# Side-chain changes in a nanobody designed against a FeoA domain protein

The target was a bacterial FeoA domain protein: MANNISLSTLHAGEKGTVVSISQDSRLRRRFFDLGIIPGTVIECIQQSALGDPTAYLIREAVIAIRSEDADCIQVDLV

The starting nanobody, numbered sequentially rather than by an antibody scheme, was: EVQLVESGGGQVETGGSLRLSCQASGSTSSIFFMAWFRQRPGKEREFVATISIIDGGTTYGSSVKGRFTISRDNAKSTVYLQMNSLKPEDTAVYYCYAVGLFEKSWGQGTQVTVSS

This is the structural model for those sequences.
């Protein structure tokens, strides 16, 4: 079932397929450079106990993204 | 910039154990997580384990959960991967990996070979 939600709402072990990245994101270019584009599958690996940042598996790399930046990435829950 | 040096790889029989070490140096204050990846022959790199440098929380890939343990020694800026009950399919180059905000660093890799 498709569900367009914010990347920041994923819990550890959950996966989402990127739908869009907000035009308001200050990091839009860097997301694209890291391969975060529509169709990319992202898995939440580990949430920090202090709430930020969260580690995500993207292709063959782990990237730490703060919740305010992850809010700019919309995904369909896998 | 962060430099990562792996050690502890080698050859071991099925059912055996190895402990990998990864020492980080340089600008380590910006690292939030340390992780291990591996690349089996002819395969893509795959996630093995990660540990939060801040709180010690750990996460494991499904193929190694229960057999491998990631741990840290922050005083030495070192992360370990204890590998138990090794199988031939664990044969791979194991890479240490440091995660900062939009910053990533890879080690050179250390070979682990598990003979049947």
């Amino acid at each position: 079932m498709a569900n367009n939600i914010s990347l920041s709402t994923l819990h550890a072990g959950e996966k989402g397929t990127v739908v869009s990245i907000s035009q308001d994101s200050r990091l839009r270019r860097r997301f694209f450079d890291l391969g975060i584009i529509p169709g990319t599958v992202i898995e939440c690996i580990q949430q920090s106990a202090l709430g930020d940042p969260t580690a995500y598996l993207i292709r063959e790399a782990v990237i730490a993204i703060r919740s305010e930046d992850a809010d700019c990435i919309q995904v369909d829950l896998v | 910039e962060v430099q990562l040096v792996e050690s502890g790889g080698g050859q071991v029989e099925t059912g055996g154990s190895l402990r990998l070490s990864c020492q980080a140096s340089g600008s380590t204050s910006s690292i939030f997580f340390m992780a291990w990846f591996r690349q089996r022959p002819g395969k893509e790199r795959e996630f093995v384990a990660t540990i939060s440098i801040i709180d010690g929380g750990t996460t494991y890939g499904s193929s190694v959960k229960g057999r491998f343990t990631i741990s840290r020694d922050n005083a030495k800026s070192t992360v370990y991967l204890q590998m138990n009950s090794l199988k031939p399919e664990d044969t791979a180059v194991y890479y240490c990996y440091a995660v900062g905000l939009f910053e990533k660093s890879w080690g050179q890799g250390t070979q682990v070979t598990v003979s049947s």

All structures and rankings here came from prediction, and no affinity was measured.

1. The CDR2 changes D55G and G57R gave a variant that ranked level with the parent, the best design so far, and were not kept. Glycine gave up the hydrogen bond from D55 to the backbone of target A49. R57 retained a backbone bond to target Q46 and added one to the backbone of target Q47, so loss and gain may have cancelled.

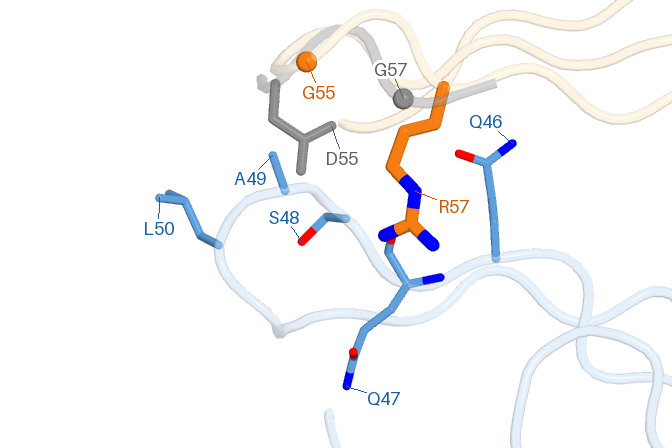
G57R and D55G near target Q46 to L50, with old side chains gray, new ones orange and target residues blue. Only one of the repeated predictions is pictured each time, with dashes for its possible hydrogen bonds; the discussion ignores those that don't recur across predictions.

2. F33Y in CDR1, with D55F, ranked worse. In the parent, F33 lay against target Q46, P53, T54, A55 and A64, a largely nonpolar patch that may accommodate a hydroxyl poorly. Phenylalanine at 55 also removed the bonding carboxylate. The variant could not be placed reliably, leaving its contacts unknown.

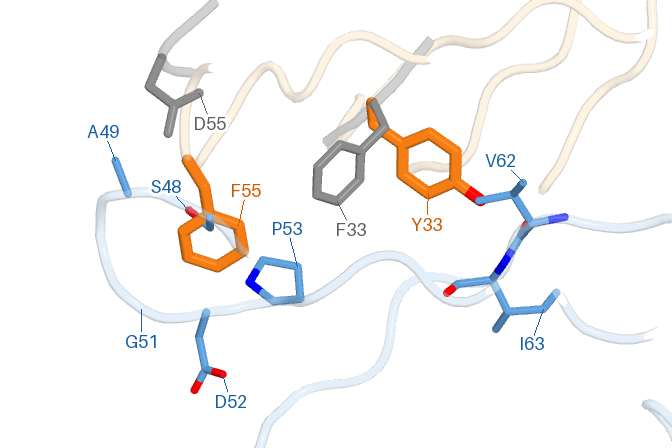
F33Y and D55F, laid onto the parent's pose, near target S48, A49, P53 and V62.

3. Combining F33Q with Y97E in CDR3 also underperformed in silico, and the pose was uncertain. Y97 had rested on target A61 and V62 and hydrogen-bonded to the V62 backbone. Replacing both rings with polar groups probably left these hydrophobic surfaces poorly covered.

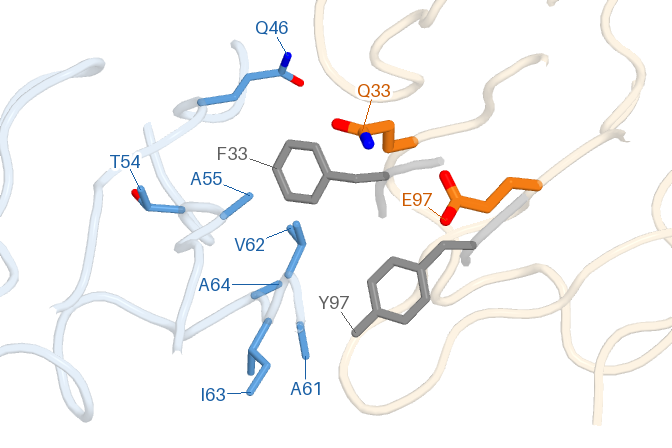
F33Q and Y97E beside target Q46, T54, A55 and A61 to A64.

4. With F102Q and K104R in CDR3, the variant ranked better and became the parent. F102 had contacted target L27, F31 and L34, whereas Q102 only grazed target R30. K104 had lightly touched target L34, A61 and I63, and R104 brushed only A61. These sparser contacts did not explain the gain.

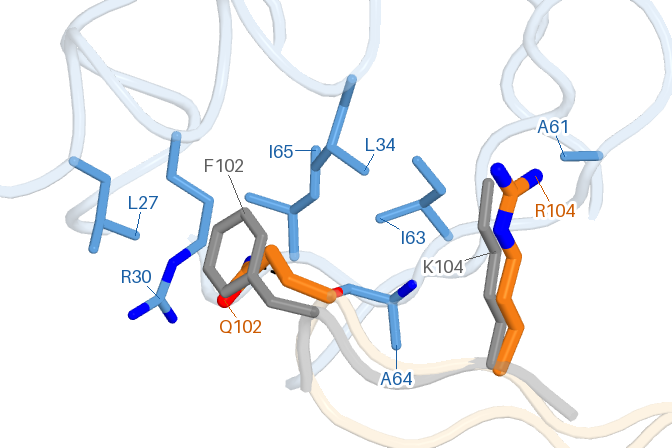
F102Q and K104R among target L27, R30, L34, A61 and I63.

5. F33V with G100T ranked far worse and yielded no dependable pose. Valine lacks the reach of the ring at 33, while threonine added a branched side chain where CDR3 glycine had just met target A64. Lost coverage, crowding or both could have been responsible.

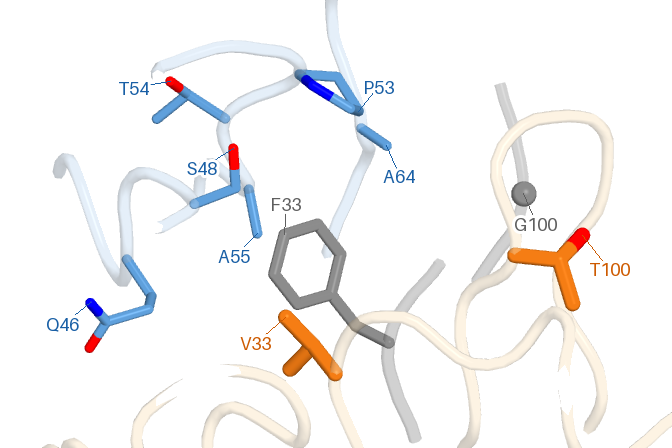
F33V and G100T near target Q46, P53, T54, A55 and A64.

6. The variant carrying S30G and V99F underperformed the parent in silico. CDR1 position 30 had no persistent contact in either form. In CDR3, F99 kept the valine's contacts with target V62, I63 and A64 and reached target A55, but framework F37 lost target A61 and framework F47 lost target L57. The larger ring may have displaced its neighbours.

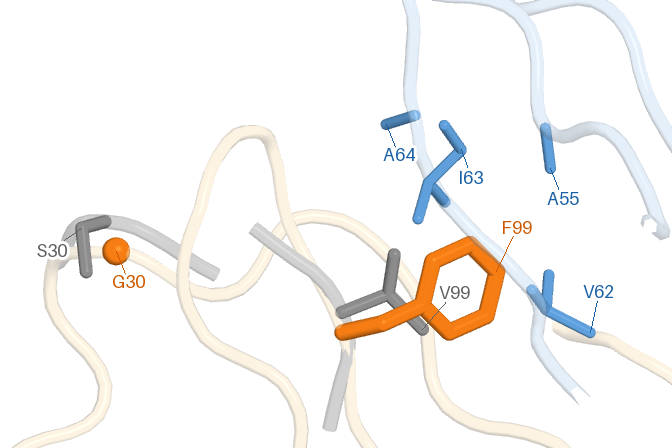
V99F and S30G, with target A55, V62, I63 and A64.

7. S52G and T59V, both in CDR2, left the ranking essentially unchanged and were set aside. Position 52 still skimmed target Q46. V59 lay against target I45 and Q46 but could not make the threonine's bond to the I45 backbone. Binder T50 gained a bond to Q46, possibly compensating, and F33 exchanged target P53 for S48.

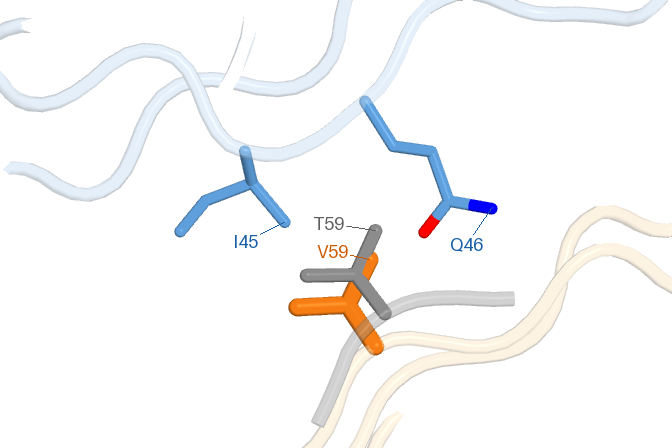
T59V beside target I45 and Q46.

8. Pairing F33Y with L101P ranked worse, with no trustworthy placement. L101 in CDR3 had covered target P53, A64 and R66, and proline would both shorten that reach and constrain the loop. Tyrosine at 33 had now appeared in two poorer variants, though never alone.

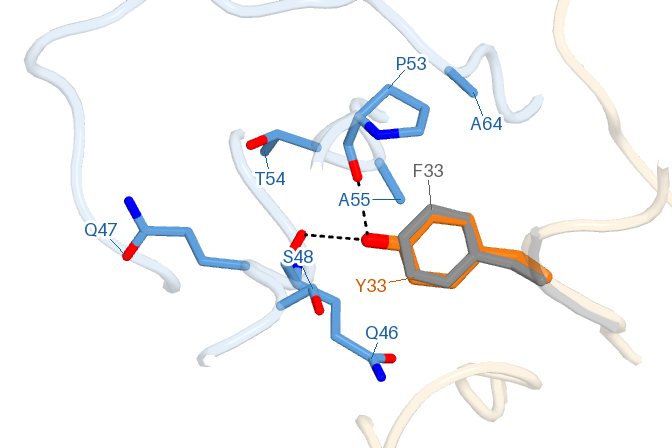
F33Y near target Q46 to S48, P53 to A55 and A64.

9. F33M and Y97I together ranked far worse, and the complex was not confidently modelled. Both new residues are hydrophobic, so that property alone was evidently insufficient. Methionine lacks the flat face of F33, and isoleucine, branched close to the backbone, may have fitted poorly where Y97 met target V62.

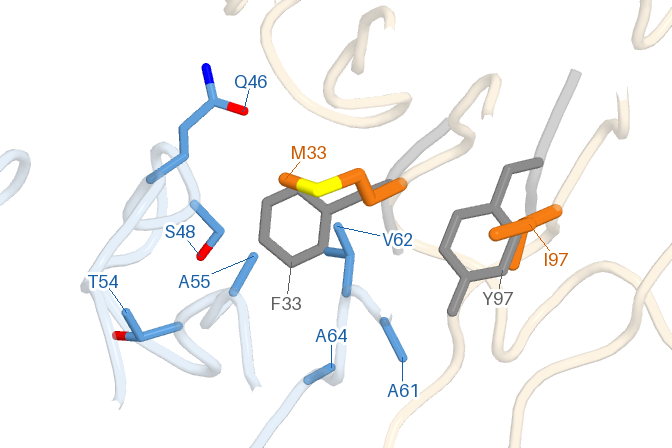
F33M and Y97I near target Q46, A55, A61, V62 and A64.

10. The CDR3 pair L101W and R104L underperformed in silico, again without a reliable pose. Tryptophan may have been too bulky for the leucine's site against target P53, A64 and R66. R104 had only brushed target A61, but the loss of its charge could also have mattered.

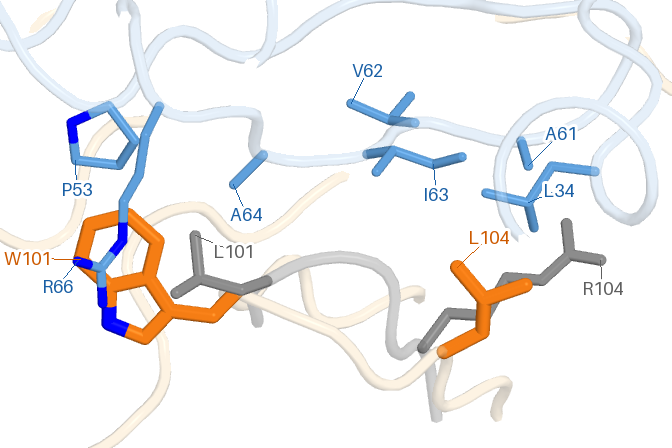
L101W and R104L among target L34, P53, A61, A64 and R66.

11. A far worse ranking followed F33A with T58A, for which no pose could be trusted. T58 in CDR2 had made only glancing contact with target Q46. The likelier cause was the removal of the F33 ring, since a methyl group cannot span the same patch.

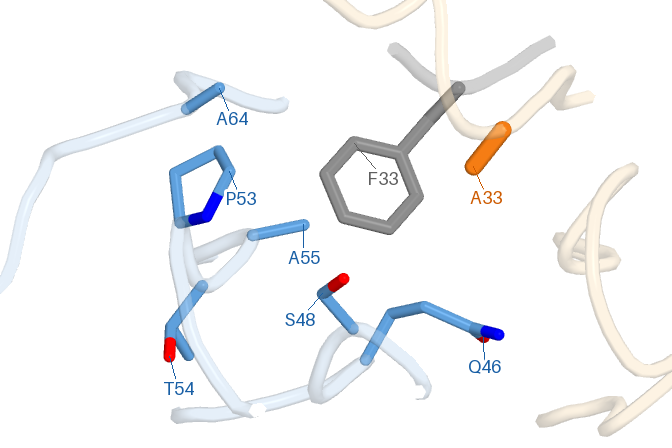
F33A facing target Q46, S48, P53 to A55 and A64.

12. S52I combined with Y97R ranked far worse, leaving the binding geometry unresolved. Isoleucine put nonpolar bulk where serine had skimmed target Q46. Arginine brought a charge to the site of Y97 on target V62, where burying it would probably be costly.

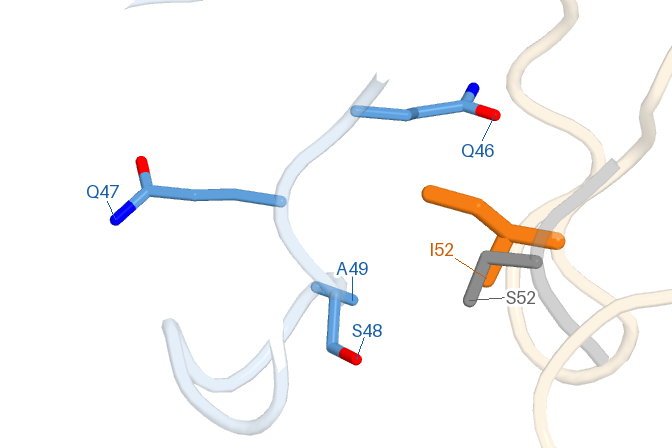
S52I beside target Q46 to A49.

13. The adjacent CDR1 changes F32P and F33I fell far below the parent and gave no credible pose. They removed both the ring resting on target P53 and the one spanning target Q46 to A64. Proline may also have distorted the loop.

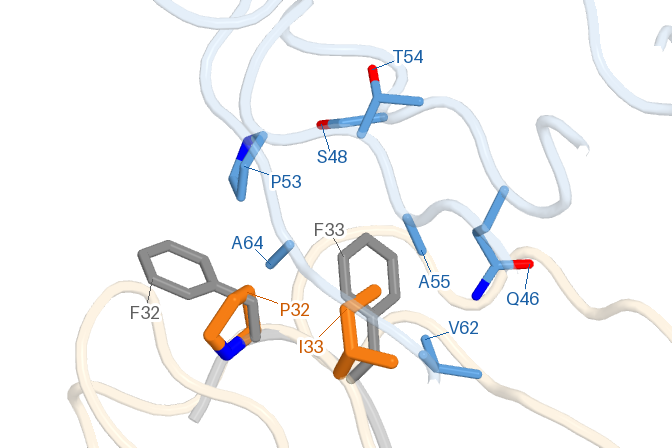
F33I and F32P near target Q46, P53 to A55, V62 and A64.

14. V99M with G100F greatly underperformed in silico. Both changes enlarged residues facing the target strand from V62 to A64. Crowding was a plausible cause, although the pose was too uncertain to show it.

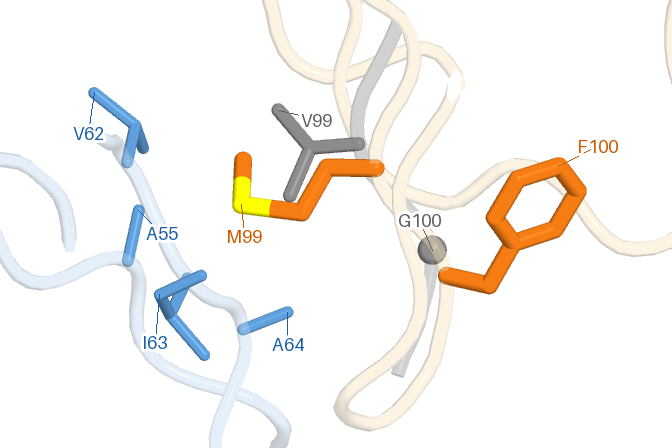
V99M and G100F against target A55 and V62 to A64.

15. S52Q and V99Y likewise ranked far worse, without a dependable placement. Glutamine lengthened the side chain near target Q46, and tyrosine put a ring where valine had met target V62, I63 and A64. Every enlargement at 99 had now accompanied a decline, suggesting limited room.

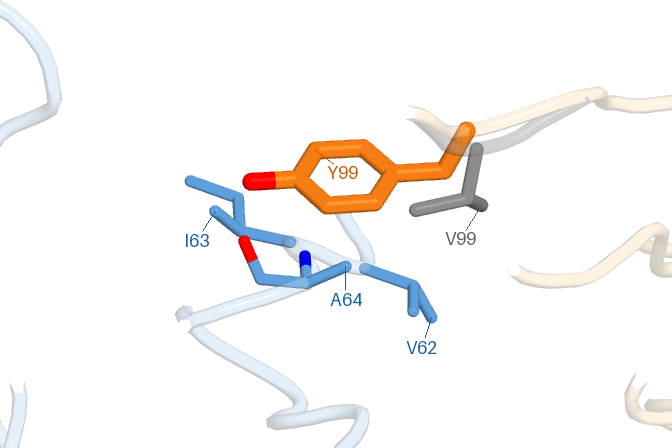
V99Y, laid onto the parent's pose, with target V62 to A64.

16. The variant with S52N and V99A ranked far better and replaced the parent. N52 formed a hydrogen bond to target S48, where serine had merely grazed target Q46. A99 gave up the valine's packing along target V62 to A64, keeping a light touch on V62, and binder R104 gained contact with target L34. The new bond, an easier fit for CDR3, or both may have helped.

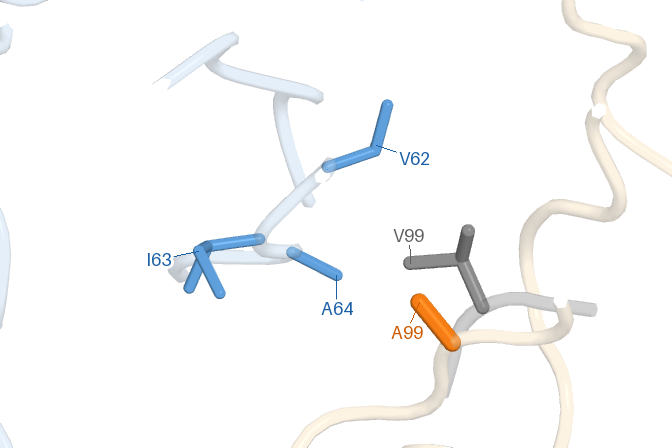
V99A beside target V62, I63 and A64.

17. The reversions A99V and Q102F ranked far worse than this new parent. V99 regained target V62, I63 and A64, and F102 kept the glutamine's backbone bond to target R30, but binder L101 lost its own backbone bond to R30. Because N52 remained, the result favored A99 and Q102 as a pair, without separating them. More hydrophobic contact had not meant a better design.

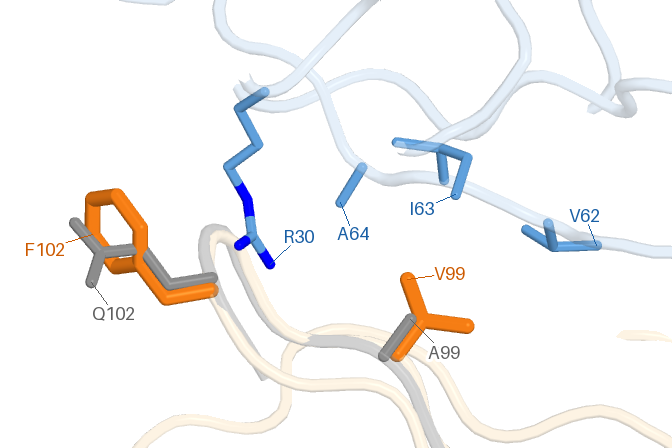
Q102F and A99V with target R30 and V62 to A64.

18. F33I with L101T heavily underperformed in silico and could not be confidently placed. F33 and L101 had both lain against target P53 and A64. Shorter, branched replacements, one of them polar, probably uncovered this shared surface.

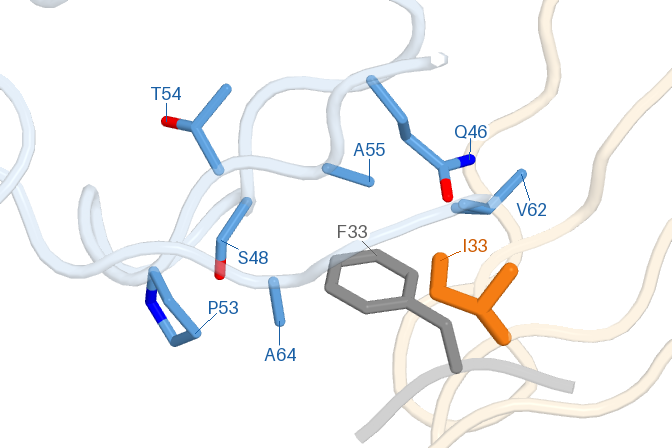
F33I near target Q46, P53 to A55, V62 and A64.

19. F32H together with Y97L ranked far better and was retained. H32 still rested on target P53, and L97 kept target A61 and V62 while losing the tyrosine's hydrogen bond. Binder Q102 gained contact with target L27, F31 and L34. Binder F47 lost its contact with target I45, T59 its bond to the I45 backbone, and L101 its bond to target R30. The nanobody may have settled toward the target helix, though neither change could be credited alone.

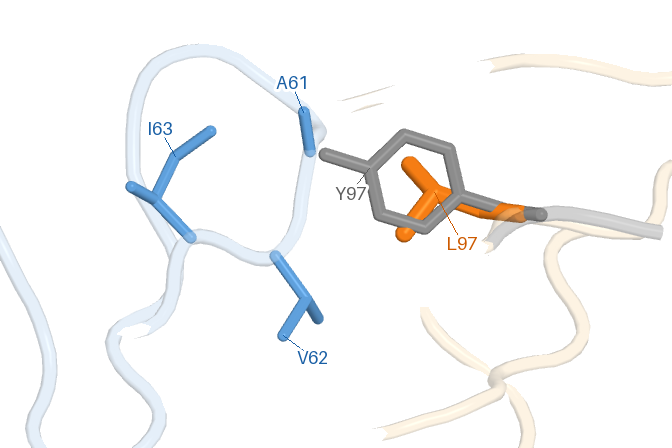
Y97L beside target A61, V62 and I63.

This last variant was the best overall, ranking far better than the start with a confidently predicted interface. It carried F32H, S52N, Y97L, V99A, F102Q and K104R: EVQLVESGGGQVETGGSLRLSCQASGSTSSIHFMAWFRQRPGKEREFVATINIIDGGTTYGSSVKGRFTISRDNAKSTVYLQMNSLKPEDTAVYYCLAAGLQERSWGQGTQVTVSS

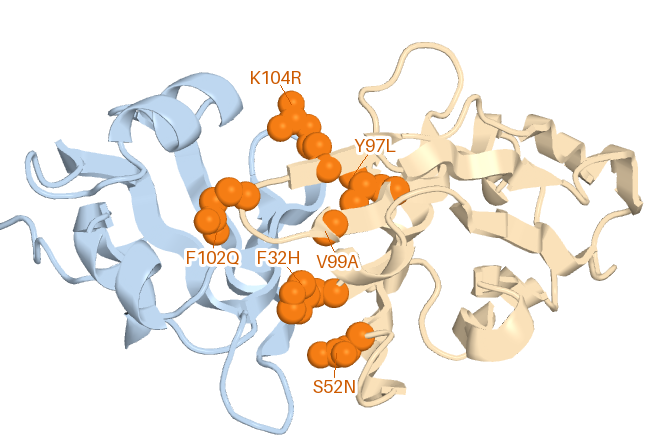
The final complex, with the target pale blue, the binder pale orange and the changed side chains as orange spheres.

The predictions favored a hydrophobic centre with closely fitted side chains, although changes always came in pairs and individual preferences remain inferences. Binder F33 covered target Q46, T54, A55 and A64, and L101 covered target P53, A64 and R66; every variant replacing either ranked lower. Framework F37 and F47 lay over target L57 and V62. Against target A61 and V62, leucine or tyrosine suited position 97, while variants with isoleucine or a charged residue there fared poorly. Small residues were favored along the same strand, alanine at 99 and glycine at 100.

Around this centre, the predictions favored polar groups able to form hydrogen bonds. Binder N52 bonded to target S48, and Q102 bonded to target R30 and the A64 backbone while lying against target L27, F31 and L34. Histidine served at 32 over target P53, and arginine at 104 beside target I63. Positions 55, 57 and 59 tolerated some substitution. The changes to avoid, on this computed evidence, were losing the phenylalanine at 33 or the leucine at 101, placing charge at 97, and adding bulk at 99 or 100.